The target was DNA polymerase delta subunit 3 from Spirurina, possibly a single domain of it.

Target sequence: MVMGRRDILETVLFDSELIVTVGYLSRHADIPIDDAKELVFDVVGNKDKANVHAVYLLSGEMNDERCEGDQRCNKPAQCRRVQLVREKNLDAIRHKYRTVDTCEIFCLHSKPIKL

Starting nanobody, numbered sequentially along the chain: QVQLVESGGGLVQPGGSLRLSCVASGFTDTNYQANWFRQAPGKEREFVAGVGELSFVTYYADSVKGRFTVSRDDAKNTVYLQMNSLKPEDTGVYYCKRRSSSSPYPLWGQGTQVTVSS

Modelled complex:
């Protein structure tokens, strides 16, 4: 039986309960990495699909609150962060950033992730 | 009826820049995501870049990462693709696609031609 790209993703997420990165999906479904990016992005955008949750890779410059009063930050202060952010926390954490360099889907999951 | 119209394509030399626009008419919902695709003659349509419902969530094909920037301006119902450091390989018809959470079907524009040549 030949499974479609979406069916493969759903099997990995729901039946195998794996955390699915874009790279893993590309290798497992034997598709170009850019097609895997599109598929992941399209699945997240379809809000009628319950129980799919994203973790985002967020990077950028944090607000200067800590740096303005701290000697360690007063000159070449690098308030830059790279962090993984659960979908539910994304909007709140975005507000702690002065600028965002990247924010993209890192992985999908259907079961709770222990951190 | 909502329609998507792309514009901003043209002829440019290698290393040049272009800014594509995708304007939605009749669209009032900001709960959407948008993608840019391109298609060169004789090739399959390929993903280029996408922007999510939250405007800072973006995705890029590896071939354009660092050179292209996707963005949206909801006040103008417009999605942009800023293309810098253009290469001949970027030549093709660029298409805008939108998907709203309230619709089962994506919308496509008719495309705008980008040609990168000496």
């Amino acid at each position: 039986m030949v499974m479609g790209r979406r069916d493969i993703l759903e099997t990995v997420l729901f039946d195998s309960e794996l955390i699915v990165t874009v790279g893993y999906l590309s290798r497992h479904a034997d598709i170009p990495i850019d097609d895997a990016k599109e598929l992941v992005f399209d699945v997240v955008g379809n809000k009628d699909k319950a129980n799919v949750h994203a973790v985002y890779l967020l990077s950028g410059e944090m607000n200067d609150e800590r740096c303005e009063g701290d000697q360690r930050c007063n000159k070449p202060a690098q308030c830059r962060r790279v962090q993984l952010v659960r979908e539910k926390n994304l909007d709140a954490i975005r507000h702690k950033y002065r600028t965002v360099d990247t924010c993209e889907i890192f992985c999908l999951h259907s079961k709770p992730i222990k951190l | 009826q909502v329609q998507l119209v792309e514009s901003g394509g043209g002829l440019v030399q290698p290393g040049g820049s272009l800014r594509l626009s995708c304007v939605a008419s009749g669209f009032t919902d900001t709960n959407y995501q948008a993608n840019w695709f391109r298609q060169a003659p004789g090739k399959e349509r390929e993903f280029v870049a996408g922007v999510g419902e939250l405007s800072f969530v973006t995705y890029y094909a590896d071939s354009v990462k660092g050179r292209f920037t996707v963005s949206r301006d909801d006040a103008k119902n417009t999605v942009y693709l800023q293309m810098n450091s253009l290469k001949p390989e970027d030549t093709g018809v660029y298409y805008c696609k939108r998907r709203s959470s309230s619709s089962p079907y994506p919308l496509w524009g008719q495309g705008t031609q980008v040609t990168v040549s000496s």

All structures and outcomes here were computed, and none was confirmed by experiment.

## Trial 1: F56W

The starting design was the current lead. F56W enlarged its CDR2 residue Phe56, which rested against the target's Leu90, Arg94 and Cys103. In this variant, predicted recognition of the target was far poorer. Tryptophan kept those contacts and added Val100, but backbone hydrogen bonds from binder Thr58 to target Cys103 and binder Tyr60 to target Lys37 disappeared. The larger ring probably pushed the neighboring backbone out of position.

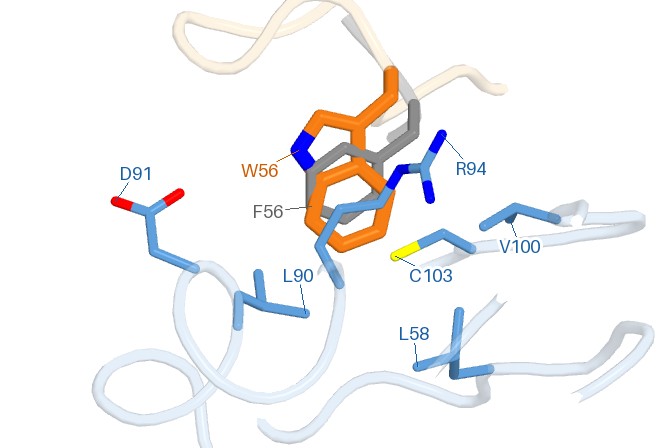
F56W near target Leu90, Arg94, Val100 and Cys103, with the old side chain gray, the new one orange and target residues blue. The close-ups each come from a single predicted structure, whose polar contacts are dashed; the text goes by what most predictions agree on, which may be fewer bonds.

## Trial 2: V51I

V51I lengthened Val51, a CDR2 residue that only grazed the target's helical Phe41. Predicted affinity turned out about the same, and the change was not kept. Isoleucine made equally marginal contact, so its extra carbon apparently added little.

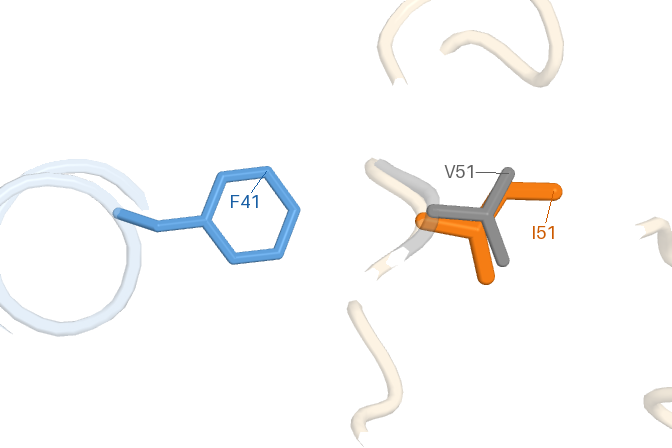
V51I beside target Phe41.

## Trial 3: A34V and E53D

A34V enlarged CDR1 Ala34, which brushed target Phe41, while E53D shortened CDR2 Glu53, which lightly touched Lys47 in a target loop. For this variant, predicted affinity declined. Neither new residue held a steady target contact. Aspartate may have been too short to approach the lysine, but either change could have been responsible.

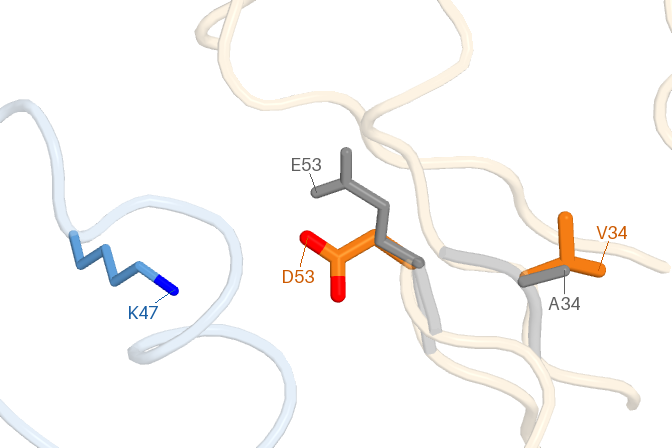
E53D and A34V, with target Lys47.

## Trial 4: V57E

V57E placed a charge in CDR2 where Val57 lay against Tyr56 on a target strand. Predicted binding was greatly weakened relative to the current lead. The complex could not be modelled with confidence, leaving the new contacts unknown. Burying a carboxylate against an aromatic surface was a plausible cost.

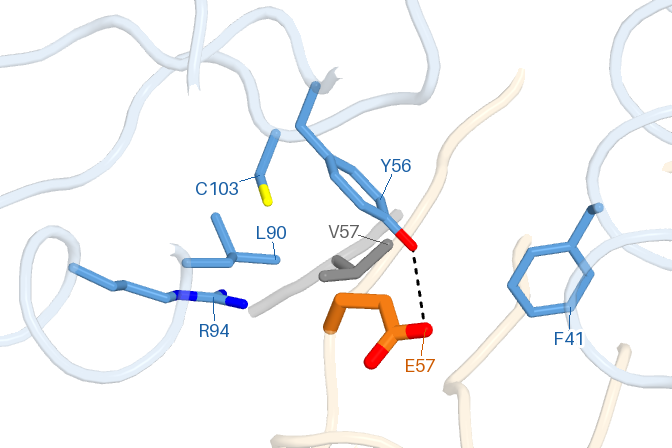
V57E near target Phe41, Tyr56, Leu90 and Cys103.

## Trial 5: V57W

V57W replaced the same valine, next to target Tyr56, with a large aromatic residue. With it in place, the target was predicted to be engaged far worse than by the current lead. Again, no reliable arrangement emerged. Taken with the glutamate result, this suggested a site suited to a compact, nonpolar side chain.

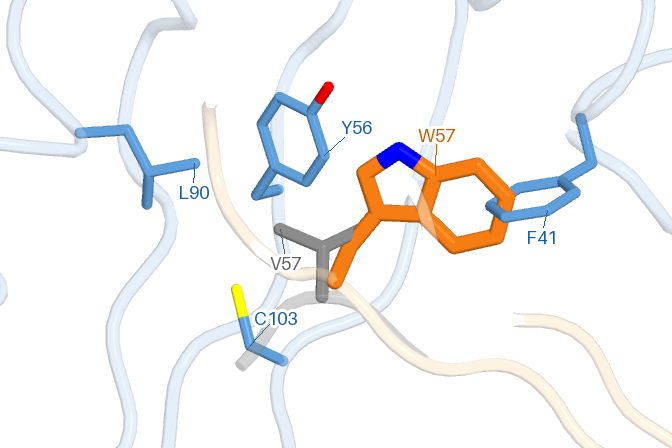
V57W laid onto the earlier design's pose, near target Phe41, Tyr56, Leu90 and Cys103.

## Trial 6: G52L

G52L added a side chain to CDR2 Gly52, which made glancing contact with target Phe41. Predicted recognition of the target was much poorer. The binder's placement became uncertain. Leucine may have crowded the target helix, or the loop may have needed a backbone shape that glycine adopts more easily.

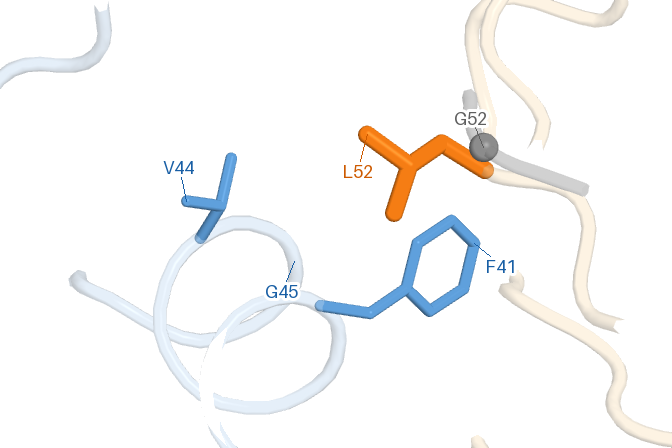
G52L near target Phe41, Val44 and Gly45.

## Trial 7: E53T

E53T removed the charge from the binder's Glu53, at the edge of target Lys47. Predicted affinity turned out lower. Threonine had no persistent target contact, like aspartate before it. A long acidic side chain may have offered some attraction to the lysine, although the original contact was too faint to establish this.

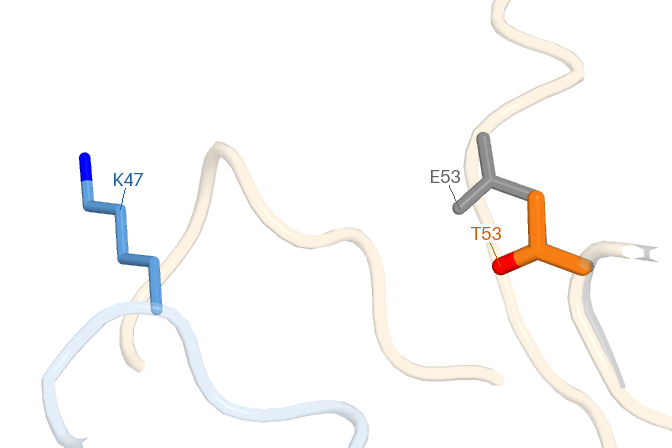
E53T beside target Lys47.

## Trial 8: V51W and T58V

Within CDR2, V51W enlarged the valine that skimmed target Phe41, and T58V removed the hydroxyl of Thr58, whose backbone hydrogen-bonded to that of target Cys103. For this pair, predicted affinity fell sharply. No dependable complex was obtained. Valine could in principle make the same backbone bond, so tryptophan's bulk was a plausible cause, but the changes were not separated.

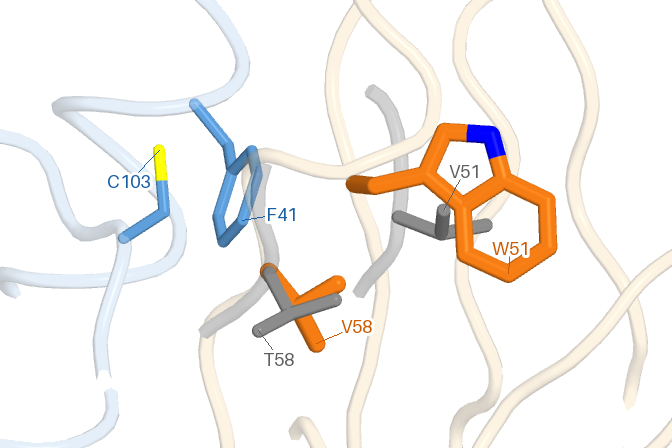
T58V and V51W, with target Phe41 and Cys103.

## Trial 9: F56H

F56H put a smaller, more polar ring in place of the binder's Phe56, among target Leu90, Arg94 and Cys103. Binding was predicted to be far weaker than for the current lead. The model gave no trustworthy placement. Histidine probably matched this largely nonpolar patch poorly.

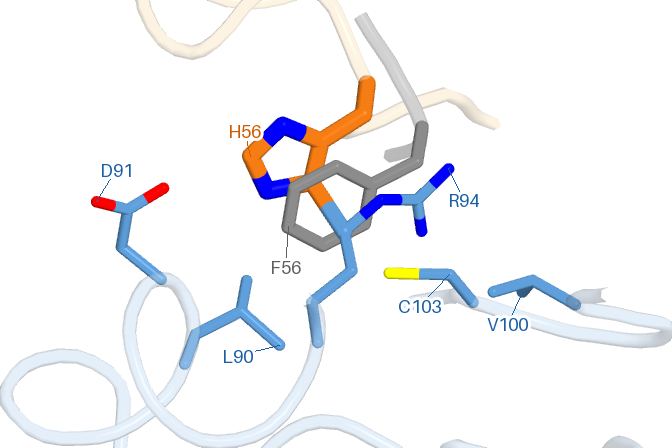
F56H near target Leu90, Arg94, Val100 and Cys103.

## Trial 10: F56L

F56L kept a hydrophobic residue facing target Leu90, Arg94 and Cys103 but removed the ring. With leucine in place, predicted engagement of the target was far worse. The binding geometry was unresolved here too. Alongside tryptophan and histidine, this implied that the site favored phenylalanine's particular combination of size, flatness and nonpolar character.

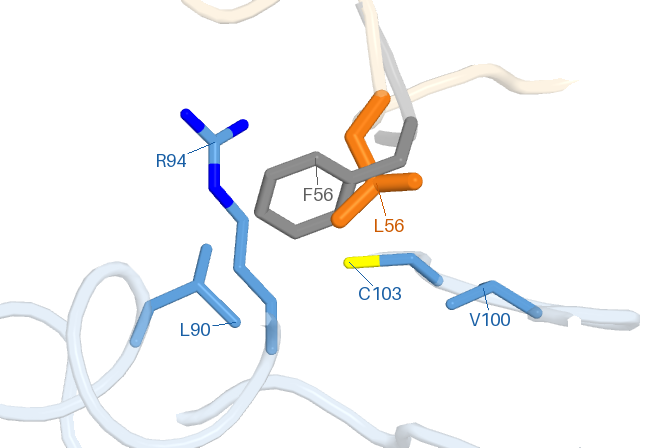
F56L near target Leu90, Arg94, Val100 and Cys103.

## Trial 11: E53D and K97N

E53D again shortened the binder acid near target Lys47, and K97N neutralized CDR3 Lys97, which formed a salt bridge with target Glu38. Predicted recognition of the target was much poorer. No convincing complex formed in the model. The drop exceeded that of trial 3, which shared E53D, hinting that the lysine's charge mattered, though K97N was never tested alone.

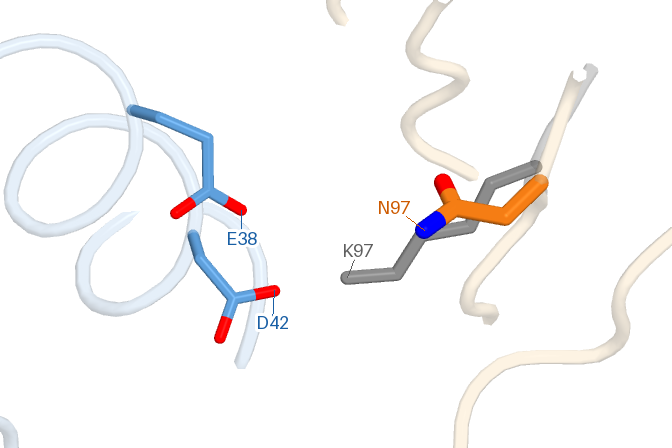
K97N near target Glu38 and Asp42.

## Trial 12: L54R and R99S

L54R replaced CDR2 Leu54, which leaned on target Leu90, while R99S replaced CDR3 Arg99, the salt-bridge partner of target Asp42. Predicted affinity turned out higher, and the variant became the current lead. Arg54 kept the Leu90 contact and formed a salt bridge with neighboring Asp91, while Ser99 had no stable target contact. Arginine's long stem and charged tip appeared to suit these adjacent helix residues, but this trial alone could not divide the credit.

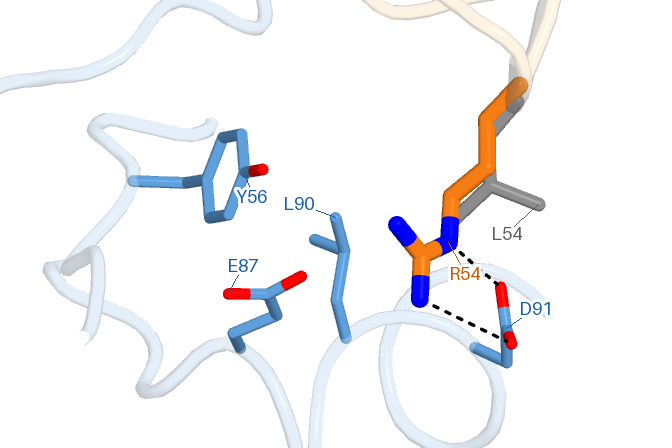
L54R near target Tyr56, Glu87, Leu90 and Asp91.

## Trial 13: R54L

R54L restored leucine where the binder's Arg54 met target Leu90 and Asp91, leaving Ser99 in place. Predicted affinity declined, so arginine stayed. Leucine touched only Leu90. This isolated a benefit from Arg54, most likely through its salt bridge, without showing that R99S itself helped.

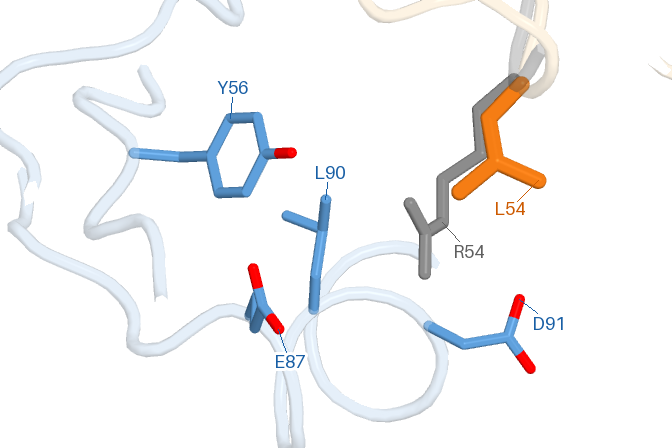
R54L near target Tyr56, Glu87, Leu90 and Asp91.

## Trial 14: S101T

S101T added a methyl group to CDR3 Ser101, which sat against target Lys47. Predicted binding was essentially unchanged, and the current lead kept its serine. Threonine contacted target Asn46 instead, apparently trading one peripheral contact for another of similar value.

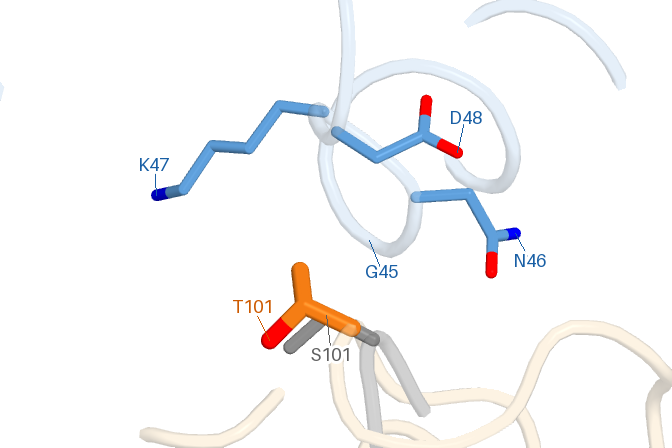
S101T near target Asn46 and Lys47.

## Trial 15: N35T

N35T introduced a shorter, branched side chain at CDR1 Asn35, which pressed against target Phe41. With it in place, the target was predicted to be engaged better, and this variant became the current lead. Threonine only brushed Phe41, so the contacts did not explain the gain. Removing a polar amide from beside the ring may have helped.

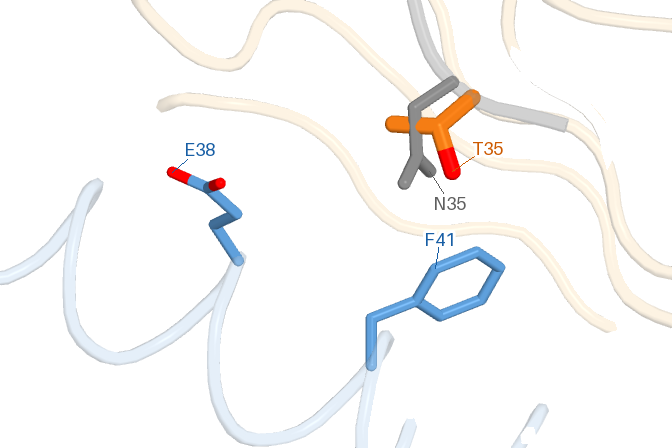
N35T near target Glu38 and Phe41.

## Trial 16: Y59E

Y59E replaced CDR2 Tyr59, which contacted target Lys37, Phe41, Glu104 and Ile105 and hydrogen-bonded to the Ile105 backbone. Predicted recognition of the target was better, and the change joined the current lead. Glutamate still touched Lys37 and Phe41 and gained a salt bridge with Lys37. That pairing seemingly outweighed both the lost Ile105 interactions and the nearby like charge of Glu104.

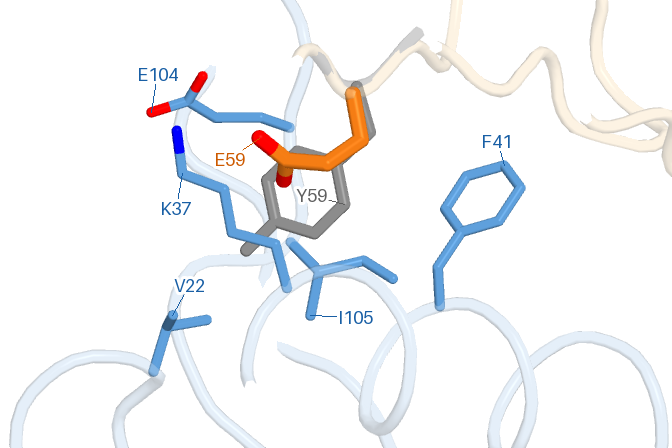
Y59E near target Lys37, Phe41, Glu104 and Ile105.

## Trial 17: G50F

G50F put an aromatic ring on CDR2 Gly50, which was in slight contact with target Phe41. Predicted affinity turned out far lower, and glycine was retained. The binder could not be placed reliably. As at Gly52, there was probably too little room for a large side chain.

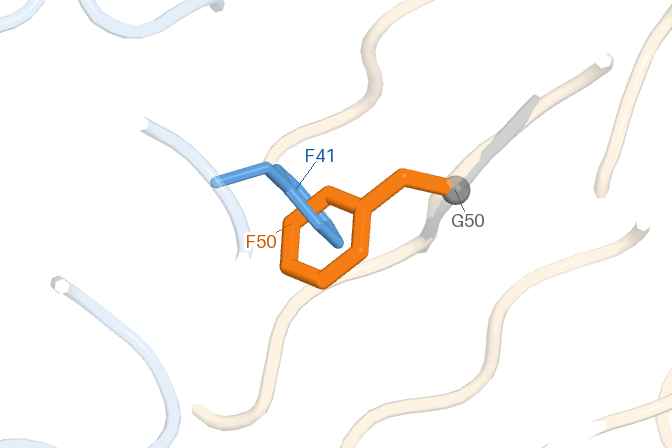
G50F laid onto the earlier design's pose, beside target Phe41.

## The final design

The best design came from trial 16 and carried N35T, L54R, Y59E and R99S. It had a confidently modelled interface and was predicted to bind far better than the starting nanobody.

Final sequence: QVQLVESGGGLVQPGGSLRLSCVASGFTDTNYQATWFRQAPGKEREFVAGVGERSFVTEYADSVKGRFTVSRDDAKNTVYLQMNSLKPEDTGVYYCKRSSSSSPYPLWGQGTQVTVSS

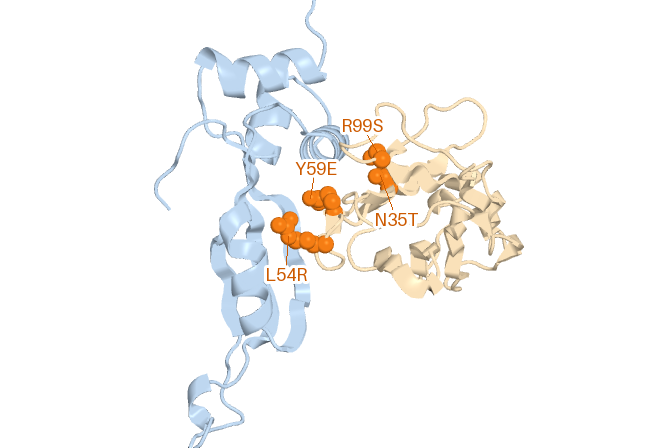
The final complex, with the target pale blue, the binder pale orange and side chains that differ from the start shown as orange spheres.

## What the predictions favored

The predictions favored an interface built on CDR2 and the adjoining framework. Binder position 56 needed phenylalanine against target Leu90, Arg94, Val100 and Cys103, and position 57 did best with compact valine against target Tyr56. The final design also retained the backbone hydrogen bonds from binder Thr58 to target Cys103 and binder Tyr60 to target Lys37.

Around this core, complementary charges were favored: binder Arg54 for target Asp91, and binder Glu59 for target Lys37. Binder Asp62 also paired with Lys37, and binder Lys65 with target Glu104, though neither was varied. Binder Lys97, which paired with Glu38 at the start and Asp42 at the end, appeared worth keeping, as did Glu53.

Near target Phe41, the predictions favored small binder residues, with threonine at 35 and glycine at 50 and 52. The other contacts with this helix came from binder Gln33 at Phe41 and Gly45, Phe37 and Phe47 at Glu38, and Ala61 at Asp34, all untested. Conservative changes at binder positions 51 and 101 made little difference. The predictions argued most strongly against bulk at 50, 52 or 57, an acid at 57, and any of the replacements tried for Phe56.